The target is a YlmC/YmxH family sporulation protein from Thermoactinomycetaceae.

Target sequence: MRWSEFAEKECIDLVNGERLGNFLHADLTFHPQTGKIESILIPVGSSWFKKKSRQIELSWRLVKKVGPEMVIISTAEQKG

Starting binder sequence: SPPKYRLILRTNKGREYEFASNDAEELIEAARRLVKKGEPPVSIDVEVADPQEDLEVMLSLLAATILINIKAGYPPARIKQ

Here is the predicted structure of the unmutated complex.
């Protein structure tokens, strides 16, 4: 699966039952010395009149499942 | 078995490169070689066999390729959308 395909999927938070949007305009955060990925910044909502008003920071570790149409996250983190 | 990871790069000269390996570090080194010869990537895409298992690797390849440009004094590559 390419990132370009992954990024189009809808992100669903199981804990809150909330649709968070997709990753098409997401930013990545990483450690500048090592390049180790930390989190994905997802813009909240899109609007004809908004460029970017708020971002949700998600650790990549919160991803539980990658499906054909959606990415499932849980804000109640599972380690391992 | 087929390679787990692919790095798809379009460069400042309009060329497209695809590198494939089971070792993500080999892909990062391929991007470094392009930058060293003055052909930095301007667009990145990454493919992994199973994003359920390899999400960290997918994201780390994107980040590493962006950092390579910055450390060499080039504009960061853009992630393909």

All structures and effects on binding described here are computed predictions, not measurements.

The Q52T swap, in the binder's second helix, is computed to be neutral. Gln52 hydrogen-bonds to the backbone of target Lys64 and Val66 and rests against Lys65. The shorter threonine keeps only the bond to Val66, which suggests that the rest is dispensable. The starting design remains the current lead.

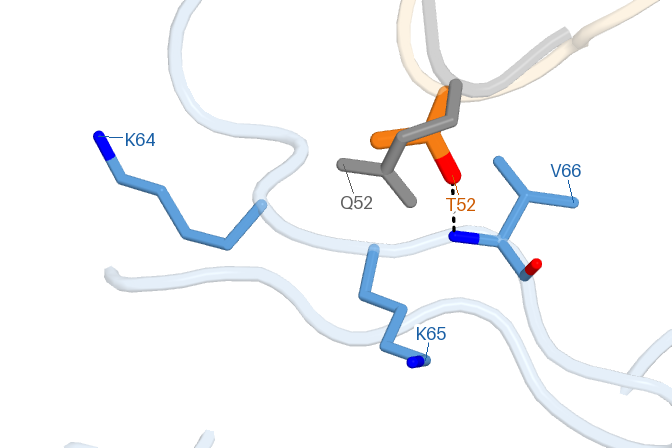
Q52T beside target Lys64, Lys65 and Val66, with the old side chain in gray, the new one in orange and target residues in blue. Throughout, dashed lines are the polar contacts of just the one model drawn; a bond that most other predictions lack is treated as absent in the text.

I66L, further along that helix, makes no predicted difference and is not kept. Ile66 only grazes target Phe30, and leucine makes no lasting contact, so there is probably little to lose.

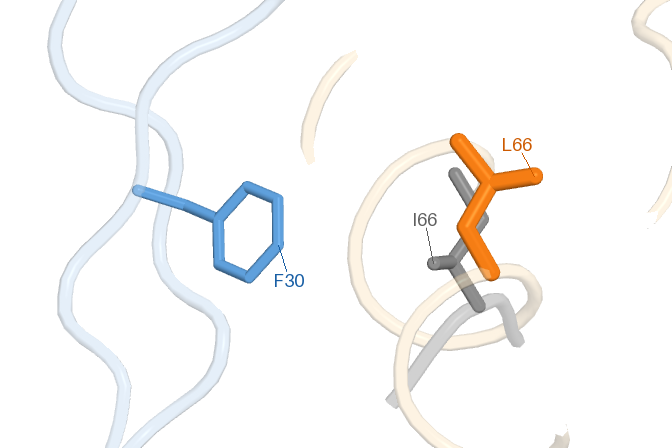
I66L near target Phe30.

V46F, in the binder's third strand, gives a large predicted loss. Val46 forms a backbone-to-backbone hydrogen bond with target Trp3, whereas the variant cannot be placed reliably on the target. Since that bond needs no particular side chain, the bulky ring may instead disturb the binder's own packing and shift the strand.

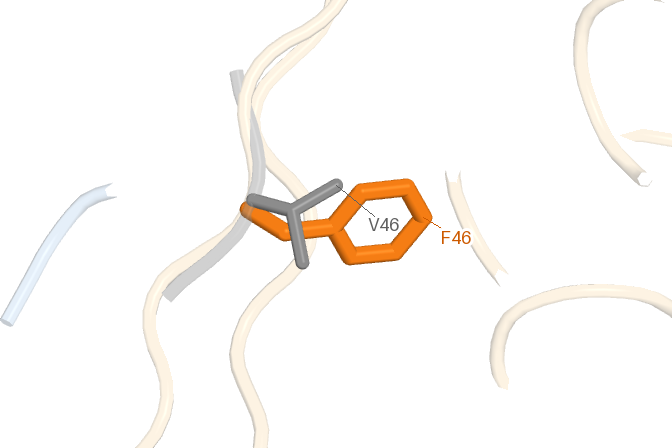
V46F, with no target residue close enough to be drawn.

L59A, in the second helix, is computed to be strongly unfavorable. Leu59 sits among target Trp3, Leu28, Ile37, Ile40 and Trp60, and with alanine no dependable binding arrangement emerges. A methyl group presumably leaves this hydrophobic pocket largely empty.

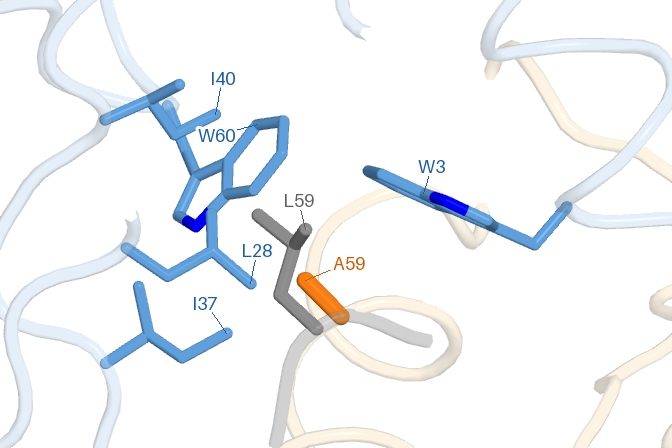
L59A with target Trp3, Leu28, Ile37, Ile40 and Trp60.

For I8L, in the first strand, the prediction is essentially unchanged. Ile8 lies against target Arg2, which leucine only brushes. The contact appears to be peripheral, and isoleucine stays.

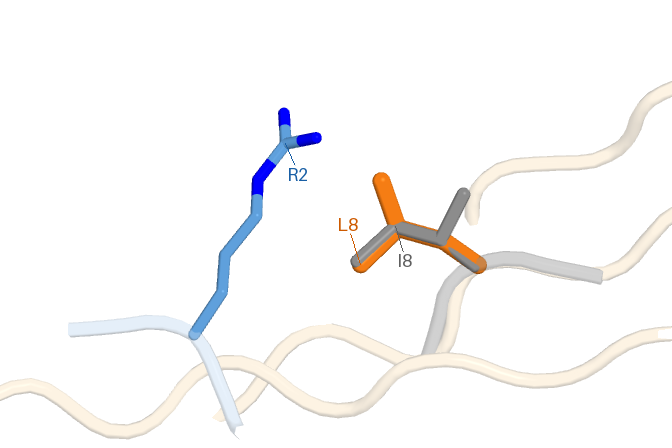
I8L beside target Arg2.

K80Q, in the binder's C-terminal loop, is also computed to be neutral. Lys80 puts a positive charge near target Arg2, while the uncharged glutamine lightly touches target Trp3 and Ser4. Any repulsion it relieves seems minor, and the swap is not retained.

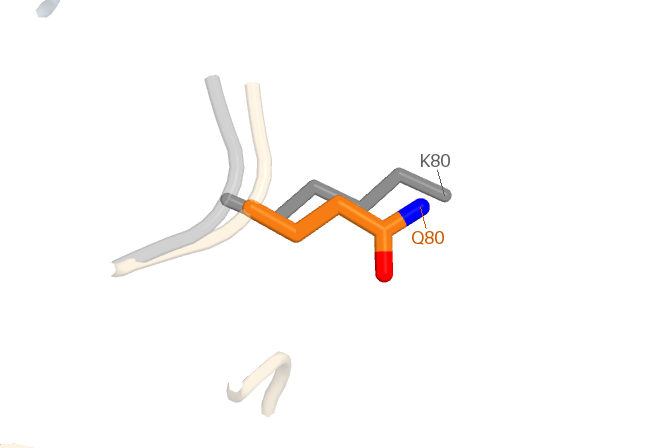
K80Q, with no target residue near enough to be shown.

The third-strand swap V48W brings a large predicted loss. Tryptophan preserves the backbone hydrogen bond between Val48 and target Met1 and adds contacts with target Trp3 and Phe6. Binder Asp45 and Glu47 gain salt bridges to target Arg2, but Asp45 loses its hydrogen bonds to target Ser4. The large ring may push the strand out of position at a cost the new contacts do not repay.

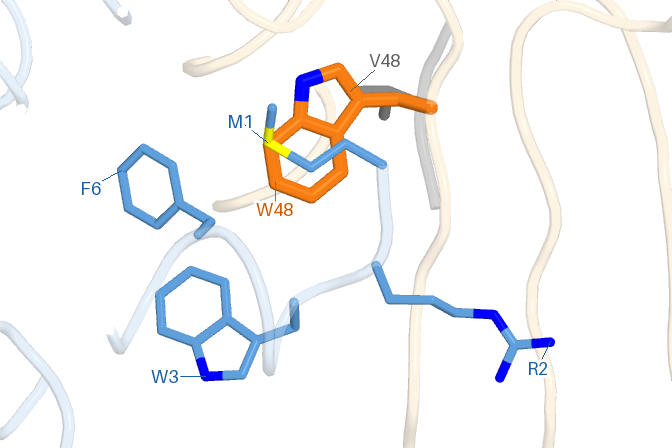
V48W with target Met1, Arg2, Trp3 and Phe6.

M58A, in the second helix, is computed to be unfavorable. Met58 lies against target Trp3, which alanine no longer reaches steadily, and binder Ile79 loses its contact with Trp3 too. Methionine probably helps to enclose the indole ring in a nonpolar environment.

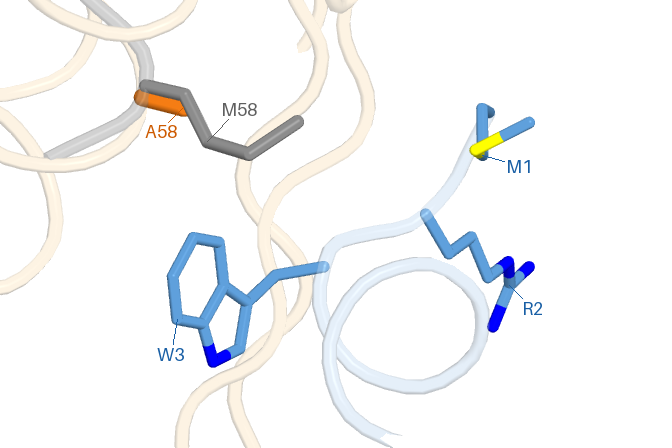
M58A near target Met1, Arg2 and Trp3.

A large predicted loss follows from E56T in the same helix. Glu56 leans on target Trp60, and the threonine variant has no well-defined placement on the target. Threonine may be too short to cover the ring, and its β-branched side chain is less suited to a helix.

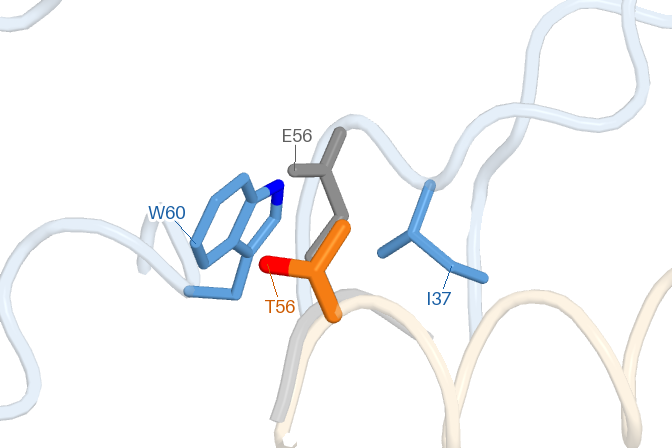
E56T with target Ile37 and Trp60.

L59F is computed to be unfavorable. Phenylalanine keeps the pocket contacts of Leu59 and also reaches target Phe6, as does binder Met58, but binder Asp45 loses its hydrogen bond to the backbone of target Ser4. Taken with the alanine result, this suggests a pocket that needs filling but accommodates an aromatic ring less well than leucine.

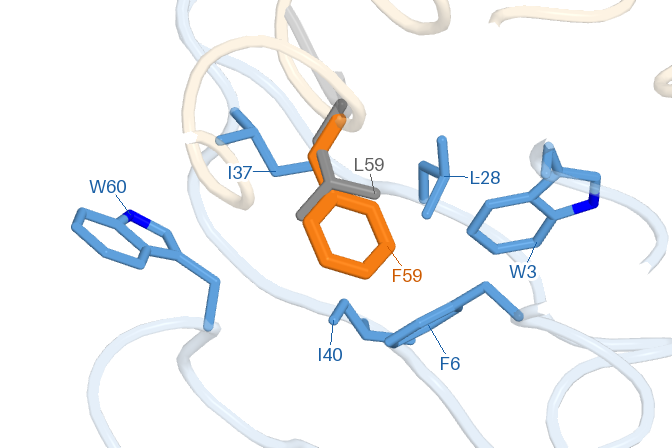
L59F among target Trp3, Phe6, Leu28, Ile37, Ile40 and Trp60.

I79L, in the C-terminal loop, gives a large predicted gain. Both isoleucine and leucine touch target Trp3 and Leu28, while binder Asp45 and Lys80 now settle against target Ser4. Moving the branch further from the backbone may let the loop sit more snugly, although the contacts alone do not account for so large an effect. This variant becomes the current lead.

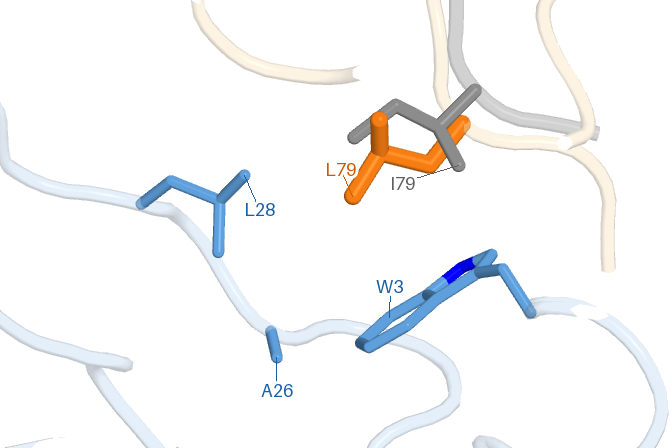
I79L with target Trp3, Ala26 and Leu28.

On this new background, L59I is computed to be strongly unfavorable. Isoleucine still meets target Trp3, Ile37 and Trp60 but no longer reaches Ile40. Binder Leu62 and Leu79 lose target Leu28, and Asp45 no longer rests against target Ser4, while binder Ala63 and Leu67 pick up target Ile37 and Gly35, respectively. Because the two isomers are the same size, shape is the likely cause, with the β-branch seating the helix differently.

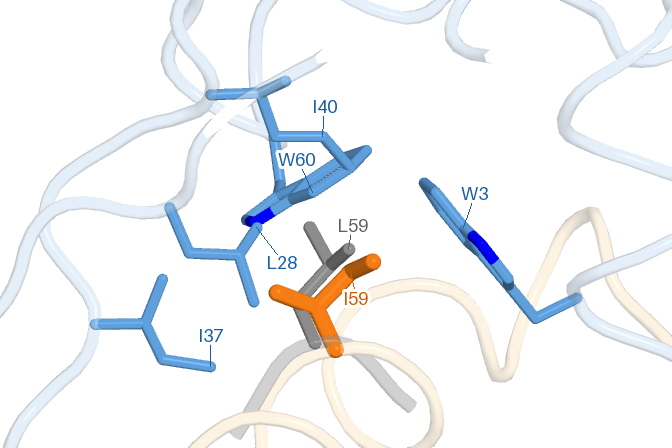
L59I among target Trp3, Leu28, Ile37, Ile40 and Trp60.

L62I, a turn further along the helix, produces a predicted loss. Isoleucine retains the contacts of Leu62 with target Trp3 and Leu28, and binder Leu59 gains Leu28. However, binder Leu79 loses Leu28, and the close fit of Asp45 and Lys80 against target Ser4 disappears. Branching near the backbone may unsettle the arrangement that came with I79L.

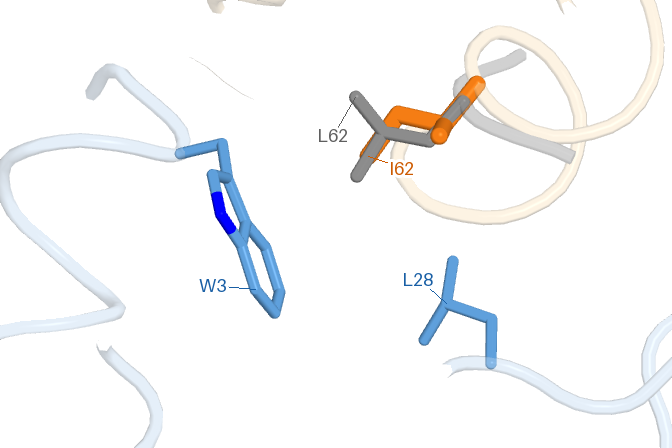
L62I beside target Trp3 and Leu28.

E47H, in the third strand, leaves predicted binding about level with the current lead. Like Glu47, histidine lies along target Met1 and Arg2. It adds a hydrogen bond to the Met1 backbone, and binder Met58 gains target Phe6. A negative charge seems unnecessary here, but the swap offers no advantage and is dropped.

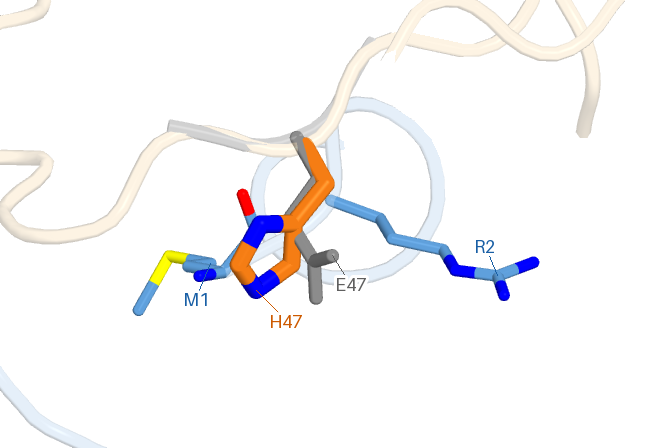
E47H beside target Met1 and Arg2.

With A63E, in the second helix, the predicted loss is large. Ala63 sits against target Phe30, and with glutamate the complex cannot be modelled with confidence. A longer, charged side chain is probably hard to bury against this aromatic surface.

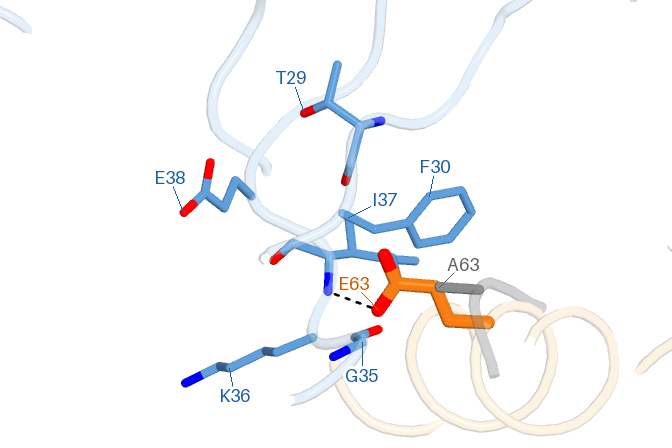
A63E with target Thr29, Phe30, Gly35, Lys36, Ile37 and Glu38.

S60N, on the same helix, is computed to be favorable. Ser60 makes only glancing contact with target Ile37, whereas asparagine rests against it and hydrogen-bonds to its backbone. The longer amide side chain appears to reach a polar partner beside the hydrophobic pocket that serine misses. The swap joins I79L in the current lead.

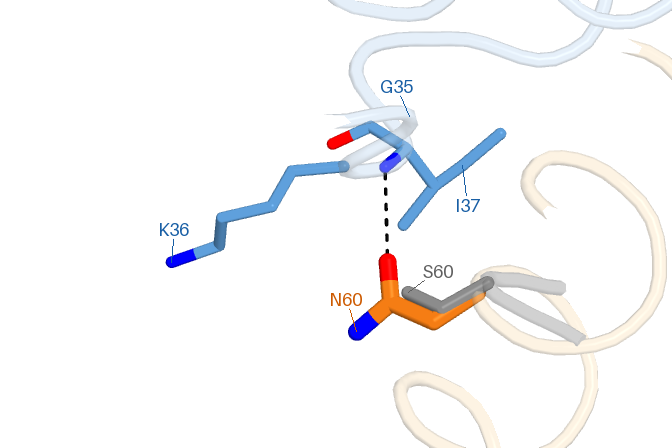
S60N with target Gly35, Lys36 and Ile37.

The helix swap A64Y yields neither a predicted gain nor a loss. Ala64 just brushes target Gly35, while tyrosine lies over target Thr34 and Gly35 and hydrogen-bonds to the Thr34 backbone. There is room for a ring, but contacts with this loop seem to add little, and alanine is kept.

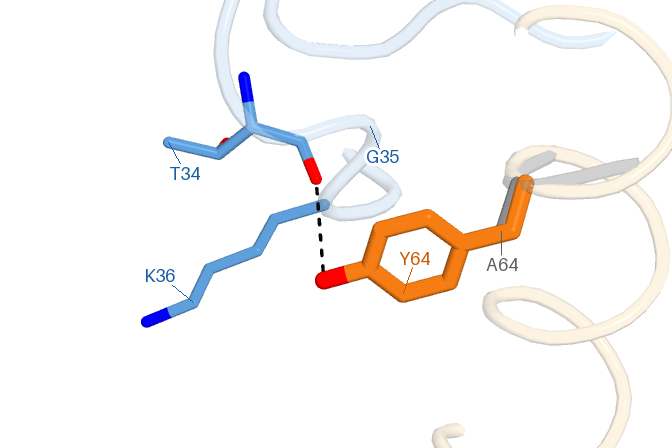
A64Y near target Thr34, Gly35 and Lys36.

L62M is computed to be neutral and is not adopted. Methionine touches target Trp3 and Leu28 just as Leu62 does. Its tolerance, in contrast to isoleucine, is consistent with a site that prefers a nonpolar side chain without a β-branch.

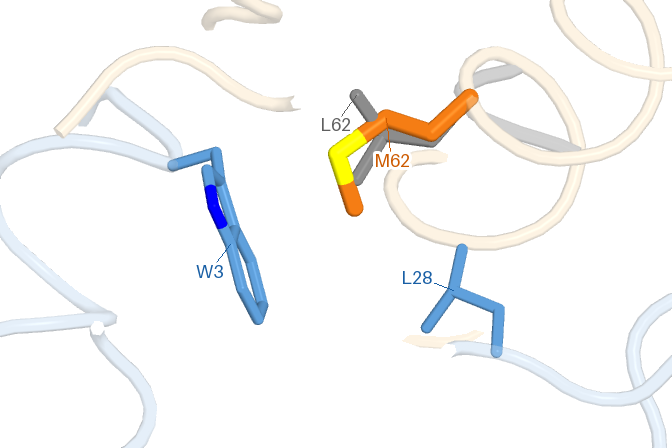
L62M beside target Trp3 and Leu28.

The best design overall carries S60N/I79L, with a large predicted gain over the start and a confidently modelled interface.

Final binder sequence: SPPKYRLILRTNKGREYEFASNDAEELIEAARRLVKKGEPPVSIDVEVADPQEDLEVMLNLLAATILINIKAGYPPARLKQ

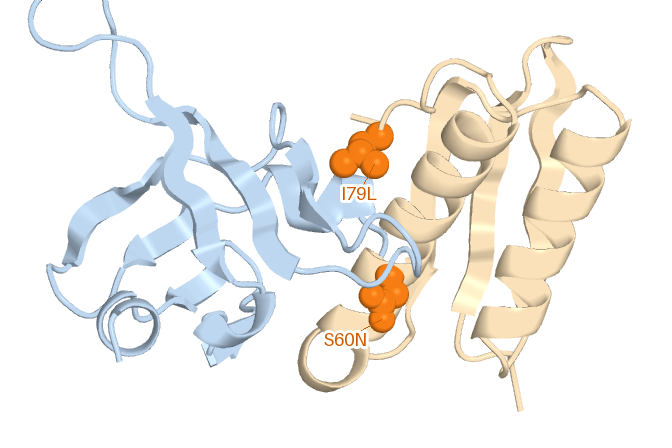
The final complex, with the target in pale blue, the binder in pale orange and the side chains that differ from the start as orange spheres.

For this target, the predictions favor a binder that pairs a strand with the backbone of target Met1 and Trp3 and lays a helix across the adjoining hydrophobic surface. On the strand, they favor valine over large aromatic residues at binder positions 46 and 48, with Asp45 hydrogen-bonded to target Ser4. On the helix, they favor leucine at position 59, in the pocket lined by target Trp3, Ile37, Ile40 and Trp60, where smaller, aromatic and β-branched replacements all fare worse. Target Trp3 is best surrounded by binder Met58, leucine or methionine at 62, and leucine at 79. Binder Glu56 is preferred against target Trp60, a small uncharged residue at 63 against target Phe30, and asparagine at 60 for the backbone of target Ile37.

Binder positions 8, 47, 52, 64, 66 and 80 tolerate the swaps tried without predicted benefit. The predictions argue against isoleucine at 59, 62 or 79, threonine at 56, alanine at 58, glutamate at 63, and bulk added to the central interface merely to make more contacts.